Client: The target is an NTF2 fold domain-containing protein from an Acidobacteriota bacterium.

Target sequence: MPDPDTAIRIAEIIWTPLYGRETVAGQSPIKAELRDNVWTVTGSGPPENALFAFIFQTDGRILSVGRGPVDG

Starting antibody Fv: VH: QVQLVESGGGVVQPGRSLRLSCAASGFTISSSAMHWIRQSPGKGLEWVAIIFFYSDLTYYADSVKGRFTISRDNSKNTLYLQMNSLRAEDTAVYYCAKDAVTLENFEFAMDVWGQGTTVTVSS VL: DIQMTQSPSTLSTSVGDRVTITCRASQSISNYLAWYQQKPGKAPKLLIYKASTLQSGVPSRFSGSGSGTEFTLTISSLQPDDFATYYCQQINKGYTFGQGTKLEIK

Computed backbone of the complex, before any changes:
């Protein structure tokens, strides 16, 4: 998983069935930041509505996904 | 040739468990998103669960959440559905299906289906 | 949740007829709709995705149209192989199938 654009595409794929396409479209611009071999992919907007995904850099494994910081 | 074959269906009493299997051939199951879908005479087609490629990430229909678990064994190229606390309303033909979505084609659709396996829950 | 309603539930037709099946969503799903064909004792088969895109290997007599809340599947000249039940499915948020439209020989 060598680049942030691929991490963003994976995040969009996994967000879509759960949150819906309108919600995912509203997350732009989407950011991907690499730390400790994990891509942290985050959407834009109010923190309670921003989506996130944690994706392992080495193989693209999806470690976590959600909406935060809203307590769930 | 891409193929999915379900097995493990049967007749069980309410409250019991079953595990369904879905053997995949012609593609690597870990590189696809995979679904279980069920069909009953009264309710038609009902989506049950998804497991995403390269992950243990899963989503479930509300009707089965907490009772069913979708999983796969990549070494056997096989998808599973563990069904616990079965109810009469779980009676259906269960299909596994491959999702068409890829990193290159961002379109969800169930493009390959198995033949189905029948689960009957009755006392 | 997004509900999908198909009409008619059953349609009696003859070979050569032009057939139209309608699917309505309870809220906008843009064009994120698929159509499936199912014959008795068989699994569903994907015909159309993205409302109007034919799956590879599907005959060109099948077409789909619509966006938002109303969608149609059209068979321009019905063939004997086309007698089946047809399902729509929304894939905008979650996965919801319509109840089906059975296409019967008149």
């Amino acid at each position: 998983m060598p680049d942030p654009d691929t991490a963003i595409r994976i995040a969009e794929i996994i967000w879509t069935p759960l949150y819906g396409r309108e919600t995912v479209a509203g997350q732009s611009p989407i950011k991907a930041e690499l730390r400790d071999n994990v891509w942290t992919v985050t959407g834009s907007g109010p923190p309670e509505n921003a989506l996130f995904a944690f994706i392992f850099q080495t193989d693209g494994r999806i470690l976590s996904v959600g909406r935060g910081p809203v307590d769930g | 040739q891409v193929q999915l074959v379900e097995s493990g269906g049967g007749v069980v009493q309410p409250g019991r468990s079953l595990r369904l299997s879905c053997a995949a051939s012609g593609f690597t199951i870990s590189s696809s998103a995979m679904h279980w879908i069920r069909q009953s005479p009264g309710k038609g087609l009902e989506w049950v669960a998804i497991i995403f490629f390269y992950s243990d990430l899963t989503y479930y229909a509300d009707s089965v959440k907490g009772r069913f678990t979708i999983s796969r064994d990549n070494s056997k190229n096989t998808l599973y559905l563990q069904m616990n606390s079965l109810r009469a309303e779980d009676t259906a033909v269960y299909y596994c299906a491959k999702d068409a979505v890829t990193l290159e084609n961002f379109e969800f659709a169930m493009d390959v289906w198995g033949q189905g396996t029948t689960v009957t829950v009755s006392s | 949740d997004i509900q999908m309603t198909q009409s008619p539930s059953t349609l009696s037709t003859s070979v050569g007829d032009r057939v139209t099946i309608t699917c309505r969503a309870s809220q906008s799903i843009s064009n994120y709709l698929a159509w499936y064909q199912q014959k008795p004792g068989k699994a569903p088969k994907l015909l159309i995705y993205k409302a109007s895109t034919l799956q590879s290997g599907v005959p060109s007599r099948f077409s789909g149209s619509g966006s938002g809340t109303e969608f149609t599947l059209t068979i321009s000249s019905l063939q004997p192989d086309d007698f089946a039940t047809y399902y729509c499915q929304q894939i905008n948020k979650g996965y919801t199938f319509g109840q089906g439209t059975k296409l019967e020989i008149k």

Consultant: Every structure and outcome here is computed, and none comes from a binding measurement.

Client: Numbering each chain sequentially, what do light Y32F and Y95D do in the first round?

Consultant: They are predicted to weaken binding. Light F32 still rests against target R21, but D95 gives up the tyrosine's contact with target P17. The backbones of heavy L103 and light I91 also lose hydrogen bonds to target R9 and R21, respectively.

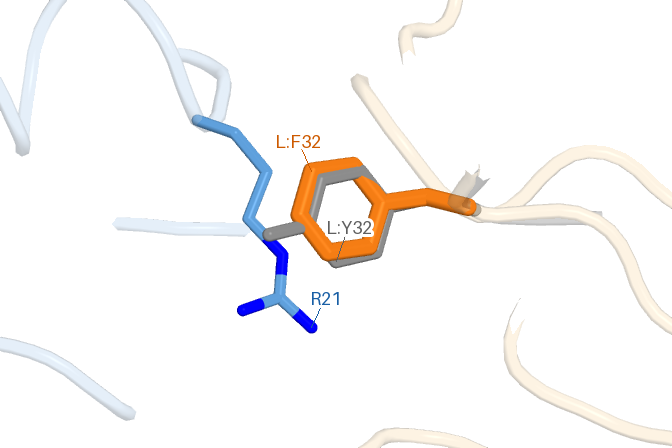
Light Y32F beside target R21, with the old side chain gray, the new one orange and target residues blue. In every panel, a dashed line is a polar contact in that particular model; only those that persist from model to model count as bonds in the text.

Client: What about heavy Y54H and Y59F?

Consultant: A predicted loss. Heavy H54 drops the backbone hydrogen bond with target I62. Lacking a hydroxyl, heavy F59 cannot bond to the backbone of target I14, and it leaves P17 while retaining L18.

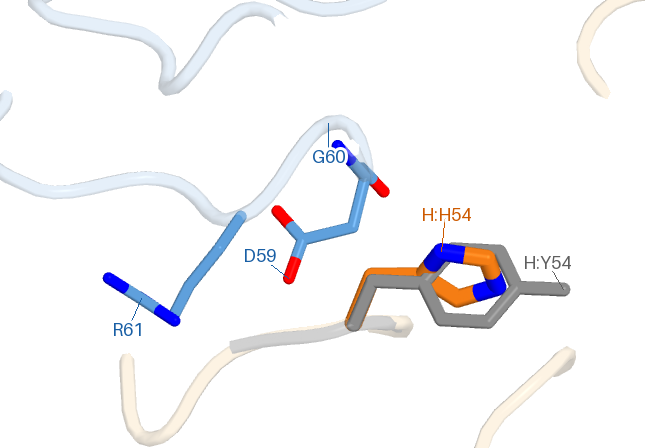
Heavy Y54H near target D59, G60 and R61.

Client: And heavy E104D with light G94S?

Consultant: The pair is predicted to impair binding. Heavy D104 gains a salt bridge to target R9, and light S94 preserves the backbone bond with target P17. Light N92 adds a bond to target R21, but heavy L103 and light I91 lose their hydrogen bonds, which may outweigh the additions.

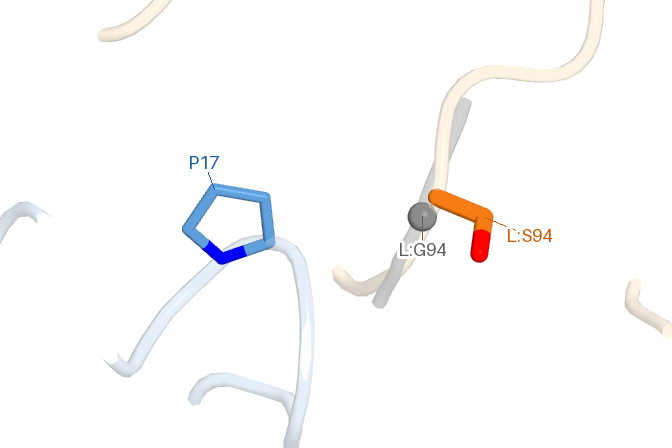
Light G94S beside target P17.

Client: How do heavy S55D and Y59H fare?

Consultant: This variant is expected to be a weaker binder. Heavy D55 adds contact with target R61 and a hydrogen bond to the I62 backbone. Heavy H59, however, holds only target L18, releasing I14 and P17 as phenylalanine does.

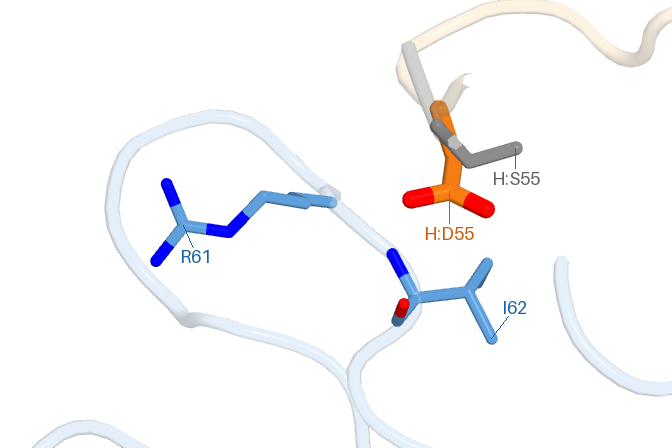
Heavy S55D with target R61 and I62.

Client: Suppose heavy Y59F comes with light Y32E?

Consultant: That is predicted to weaken binding greatly. Heavy F59 again releases target I14 and P17. Light E32 forms a salt bridge with target R21, but light I91 loses its bond to that arginine, so a new charge pair is no guarantee of improvement.

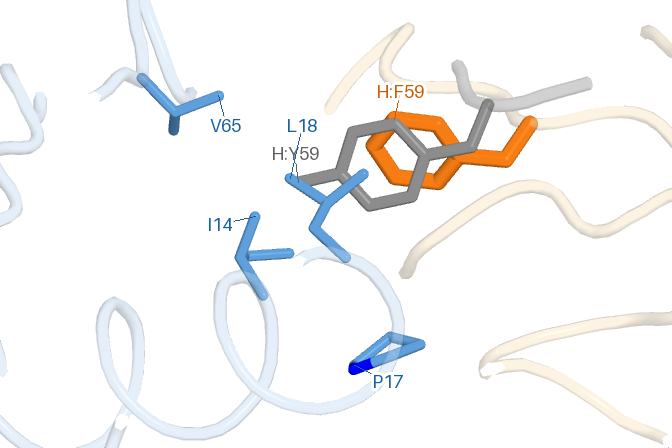
Heavy Y59F among target I14, P17, L18 and V65.

Client: What happens with heavy L57F and F106P?

Consultant: They are predicted to be neutral, so the parent stays. The larger heavy F57 adds target L18 to its nonpolar contacts, while heavy P106 keeps target I13 but leaves E12. Heavy L103 loses its bond to target R9. These changes may cancel.

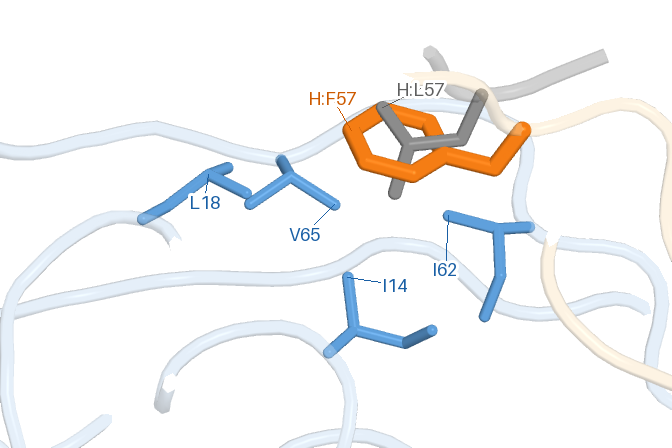
Heavy L57F among target I14, L18, I62 and V65.

Client: And heavy F52V with T102F?

Consultant: A large predicted loss. In the parent, heavy F52 covers target I13, I14 and P17, while heavy T102 only grazes I13. The variant cannot be placed reliably on the target, so its contacts offer no explanation. Removing a ring from that hydrophobic patch is one plausible cause.

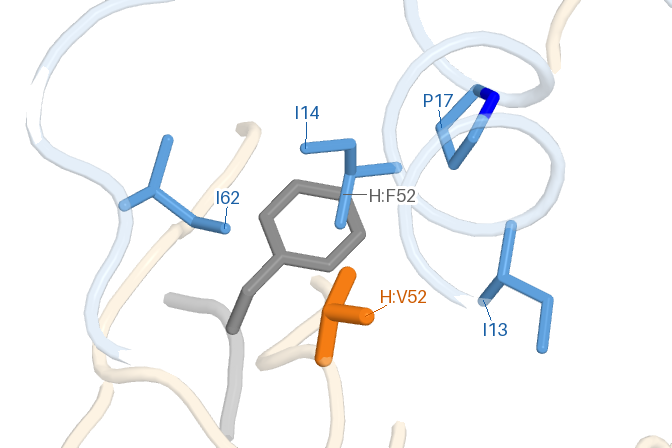
Heavy F52V with target I13, I14, P17 and I62.

Client: What of heavy V101L and F106L?

Consultant: Together they are predicted to be deleterious. Both leucines still touch target I13, and heavy L106 trades contact with target E12 for a backbone bond to R21. However, heavy L57, L103 and F108 lose their respective contacts with target V65, I10 and I13, suggesting a poorer overall fit.

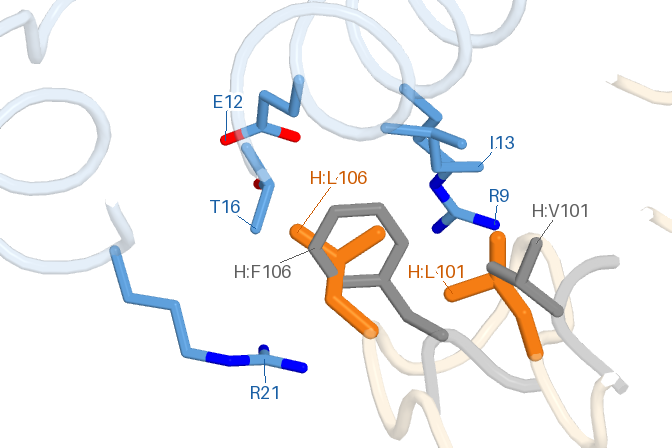
Heavy F106L and V101L near target R9, E12, I13, T16 and R21.

Client: How about light Y32E and N92S?

Consultant: These are predicted to impair binding. Light S92 keeps the backbone bond with target R21. Once more, light E32 gains a salt bridge to that arginine while the bond from light I91 disappears, possibly an unfavorable exchange.

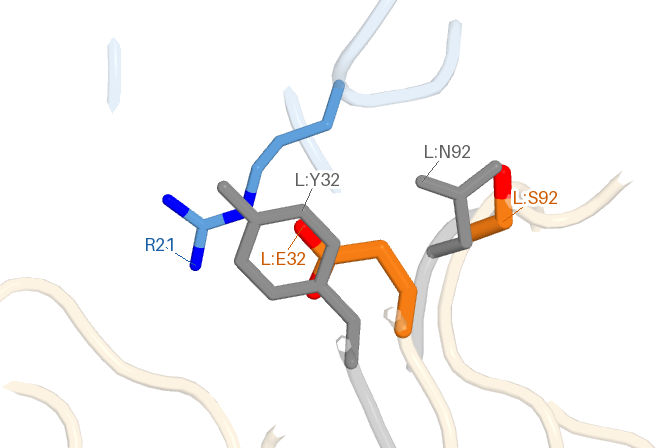
Light N92S and Y32E around target R21.

Client: And heavy Y59W with light Y95K?

Consultant: The result is expected to be a much weaker binder. Both parent tyrosines lie against target P17, and no dependable arrangement emerges for the variant. Extra bulk or a charge may be hard to accommodate there, but that is conjecture.

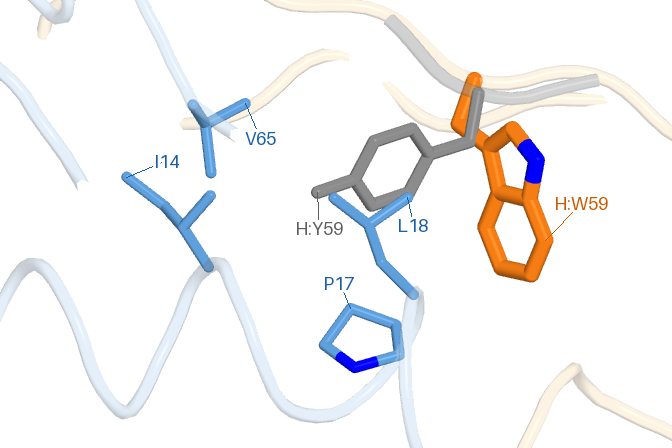
Heavy Y59W with target I14, P17, L18 and V65.

Client: What do heavy A33F and light I91D do?

Consultant: They are predicted to strengthen binding, and this becomes the parent. Heavy A33 has no lasting contact, whereas phenylalanine reaches target I13 and P17. Light D91 keeps the backbone bond to target R21 and adds a salt bridge. Either could account for the gain, which comes despite losses such as the bond between light G94 and target P17.

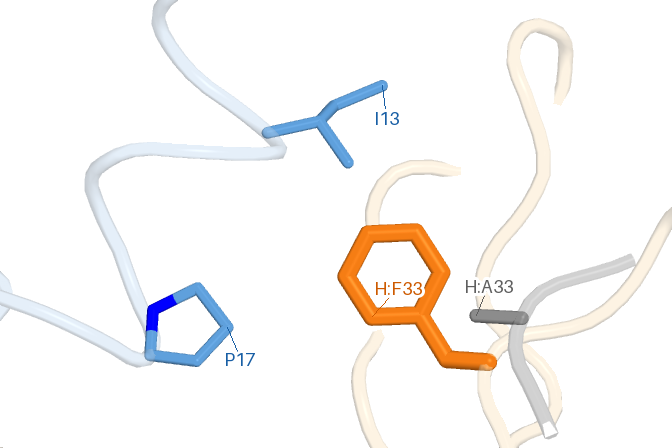
Heavy A33F beside target I13 and P17.

Client: What about heavy Y54G and light S28G?

Consultant: This round is predicted to be neutral, and neither is kept. Before and after, heavy position 54 only brushes target R61 and I62, and light position 28 skims target E22. Those side chains probably contribute little in this parent.

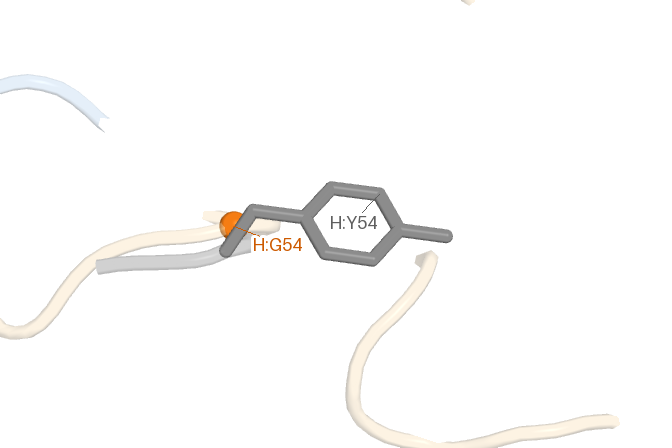
Heavy Y54G, with no target residue close enough to draw.

Client: And heavy L57P with L103W?

Consultant: They are predicted to impair binding severely. Heavy P57 retains target I62 but loses V65, and proline might distort CDR-H2. Heavy W103 stays against target I10 and gains a backbone bond to R9, so contacts alone hardly explain so large a drop.

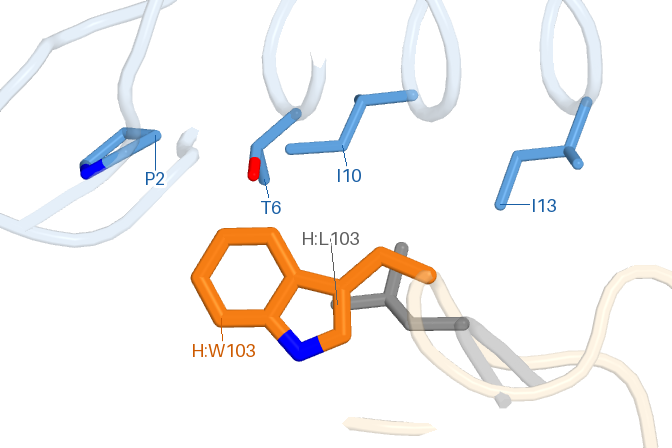
Heavy L103W near target P2, T6, I10 and I13.

Client: How do heavy S32Y and F106P fare?

Consultant: A predicted gain, and both pass into the parent. Heavy position 32 makes no stable target contact either way, and heavy P106 touches target I13 less than phenylalanine does. The contacts leave this unexplained, though an effect on loop shape is possible.

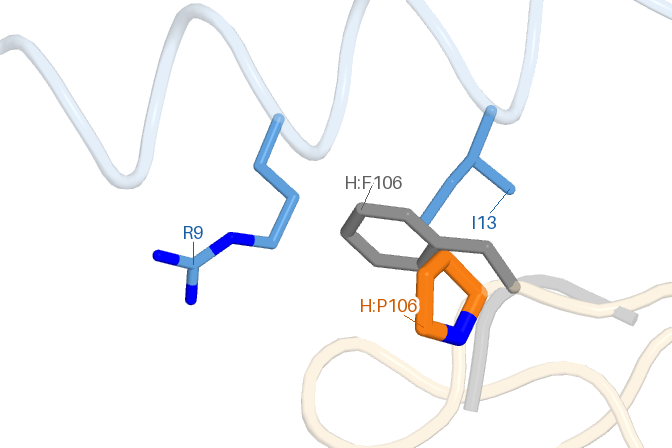
Heavy F106P near target R9 and I13.

Client: What happens with heavy L57I and L103V?

Consultant: They are predicted to improve binding and are carried forward. Heavy I57 preserves contact with target I62 and V65. Heavy V103 keeps target I10 and exchanges packing against R9 for a backbone hydrogen bond. Compact, branched side chains may suit these surfaces, though neither substitution is tested alone.

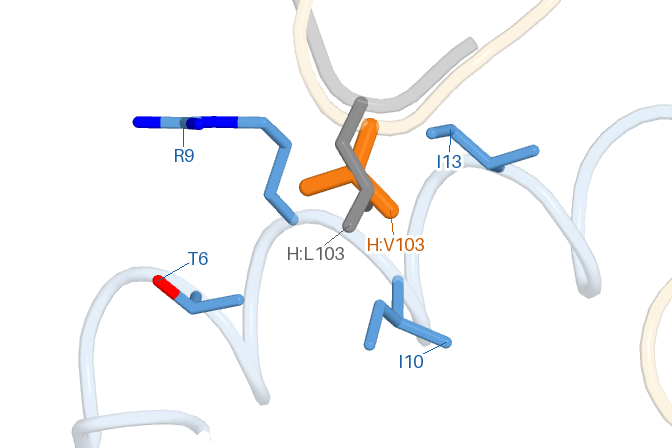
Heavy L103V near target T6, R9, I10 and I13.

Client: And heavy S55Y with Y59N?

Consultant: That combination is predicted to be deleterious. Heavy Y55 adds contact with target R61, and heavy N59 bonds to the backbone of target P17. But heavy F53 and Y54 lose their hold on target I62, and heavy I57 leaves target V65. In this parent, heavy Y59 contacts only target L18, so its earlier hydrogen bond cannot explain every loss involving that position.

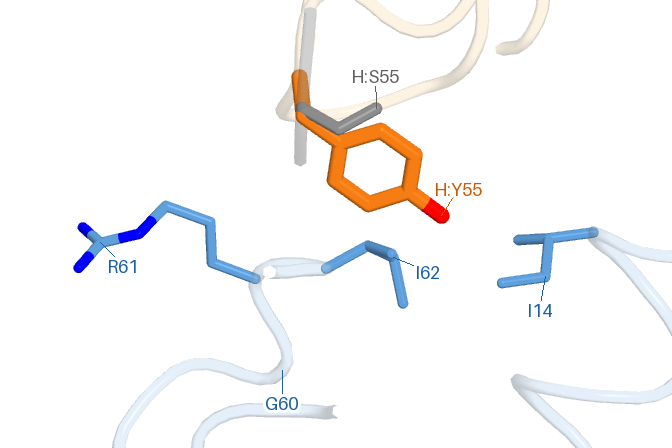
Heavy S55Y with target I14, G60, R61 and I62.

Client: Which design comes out best overall?

Consultant: The one carrying heavy S32Y, A33F, L57I, L103V and F106P with light I91D. It is expected to be a much stronger binder than the start, and its interface is modelled with confidence.

Its sequence: VH: QVQLVESGGGVVQPGRSLRLSCAASGFTISSYFMHWIRQSPGKGLEWVAIIFFYSDITYYADSVKGRFTISRDNSKNTLYLQMNSLRAEDTAVYYCAKDAVTVENPEFAMDVWGQGTTVTVSS VL: DIQMTQSPSTLSTSVGDRVTITCRASQSISNYLAWYQQKPGKAPKLLIYKASTLQSGVPSRFSGSGSGTEFTLTISSLQPDDFATYYCQQDNKGYTFGQGTKLEIK

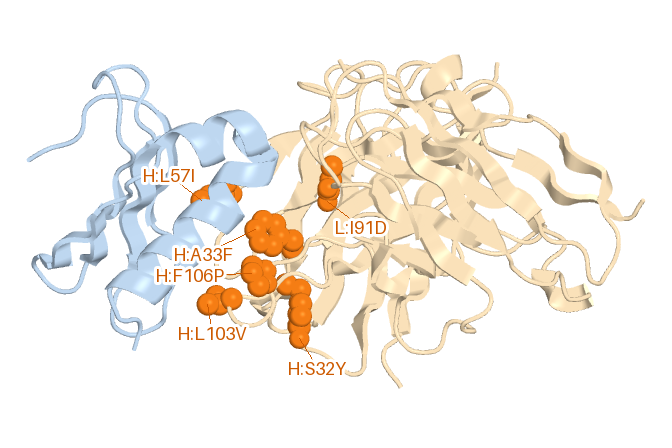
The whole final complex, with the target pale blue, the binder pale orange and side chains that differ from the start as orange spheres.

Client: So what does this target want from a binder?

Consultant: The predictions favor nonpolar cover for the helical target residues I13, I14, P17 and L18. Aromatic heavy F33, F52, F53, Y59 and F108 supply it, helped by the smaller I50, V101 and P106. They also favor branched aliphatic residues at heavy 57, against target I62 and V65, and heavy 103, against target I10.

For target R21, they favor aspartate at light 91, tyrosine at light 32 and backbone bonds from light 91 and 92. Other backbone bonds link heavy 54 to target I62 and heavy 103 to target R9.

They argue against replacing heavy Y59 or light Y32, shrinking heavy F52, charging light 95, or combining proline at heavy 57 with tryptophan at 103. Since the substitutions all come in pairs, these individual preferences remain inferences. An added salt bridge or hydrogen bond is best judged alongside the contacts that disappear with it.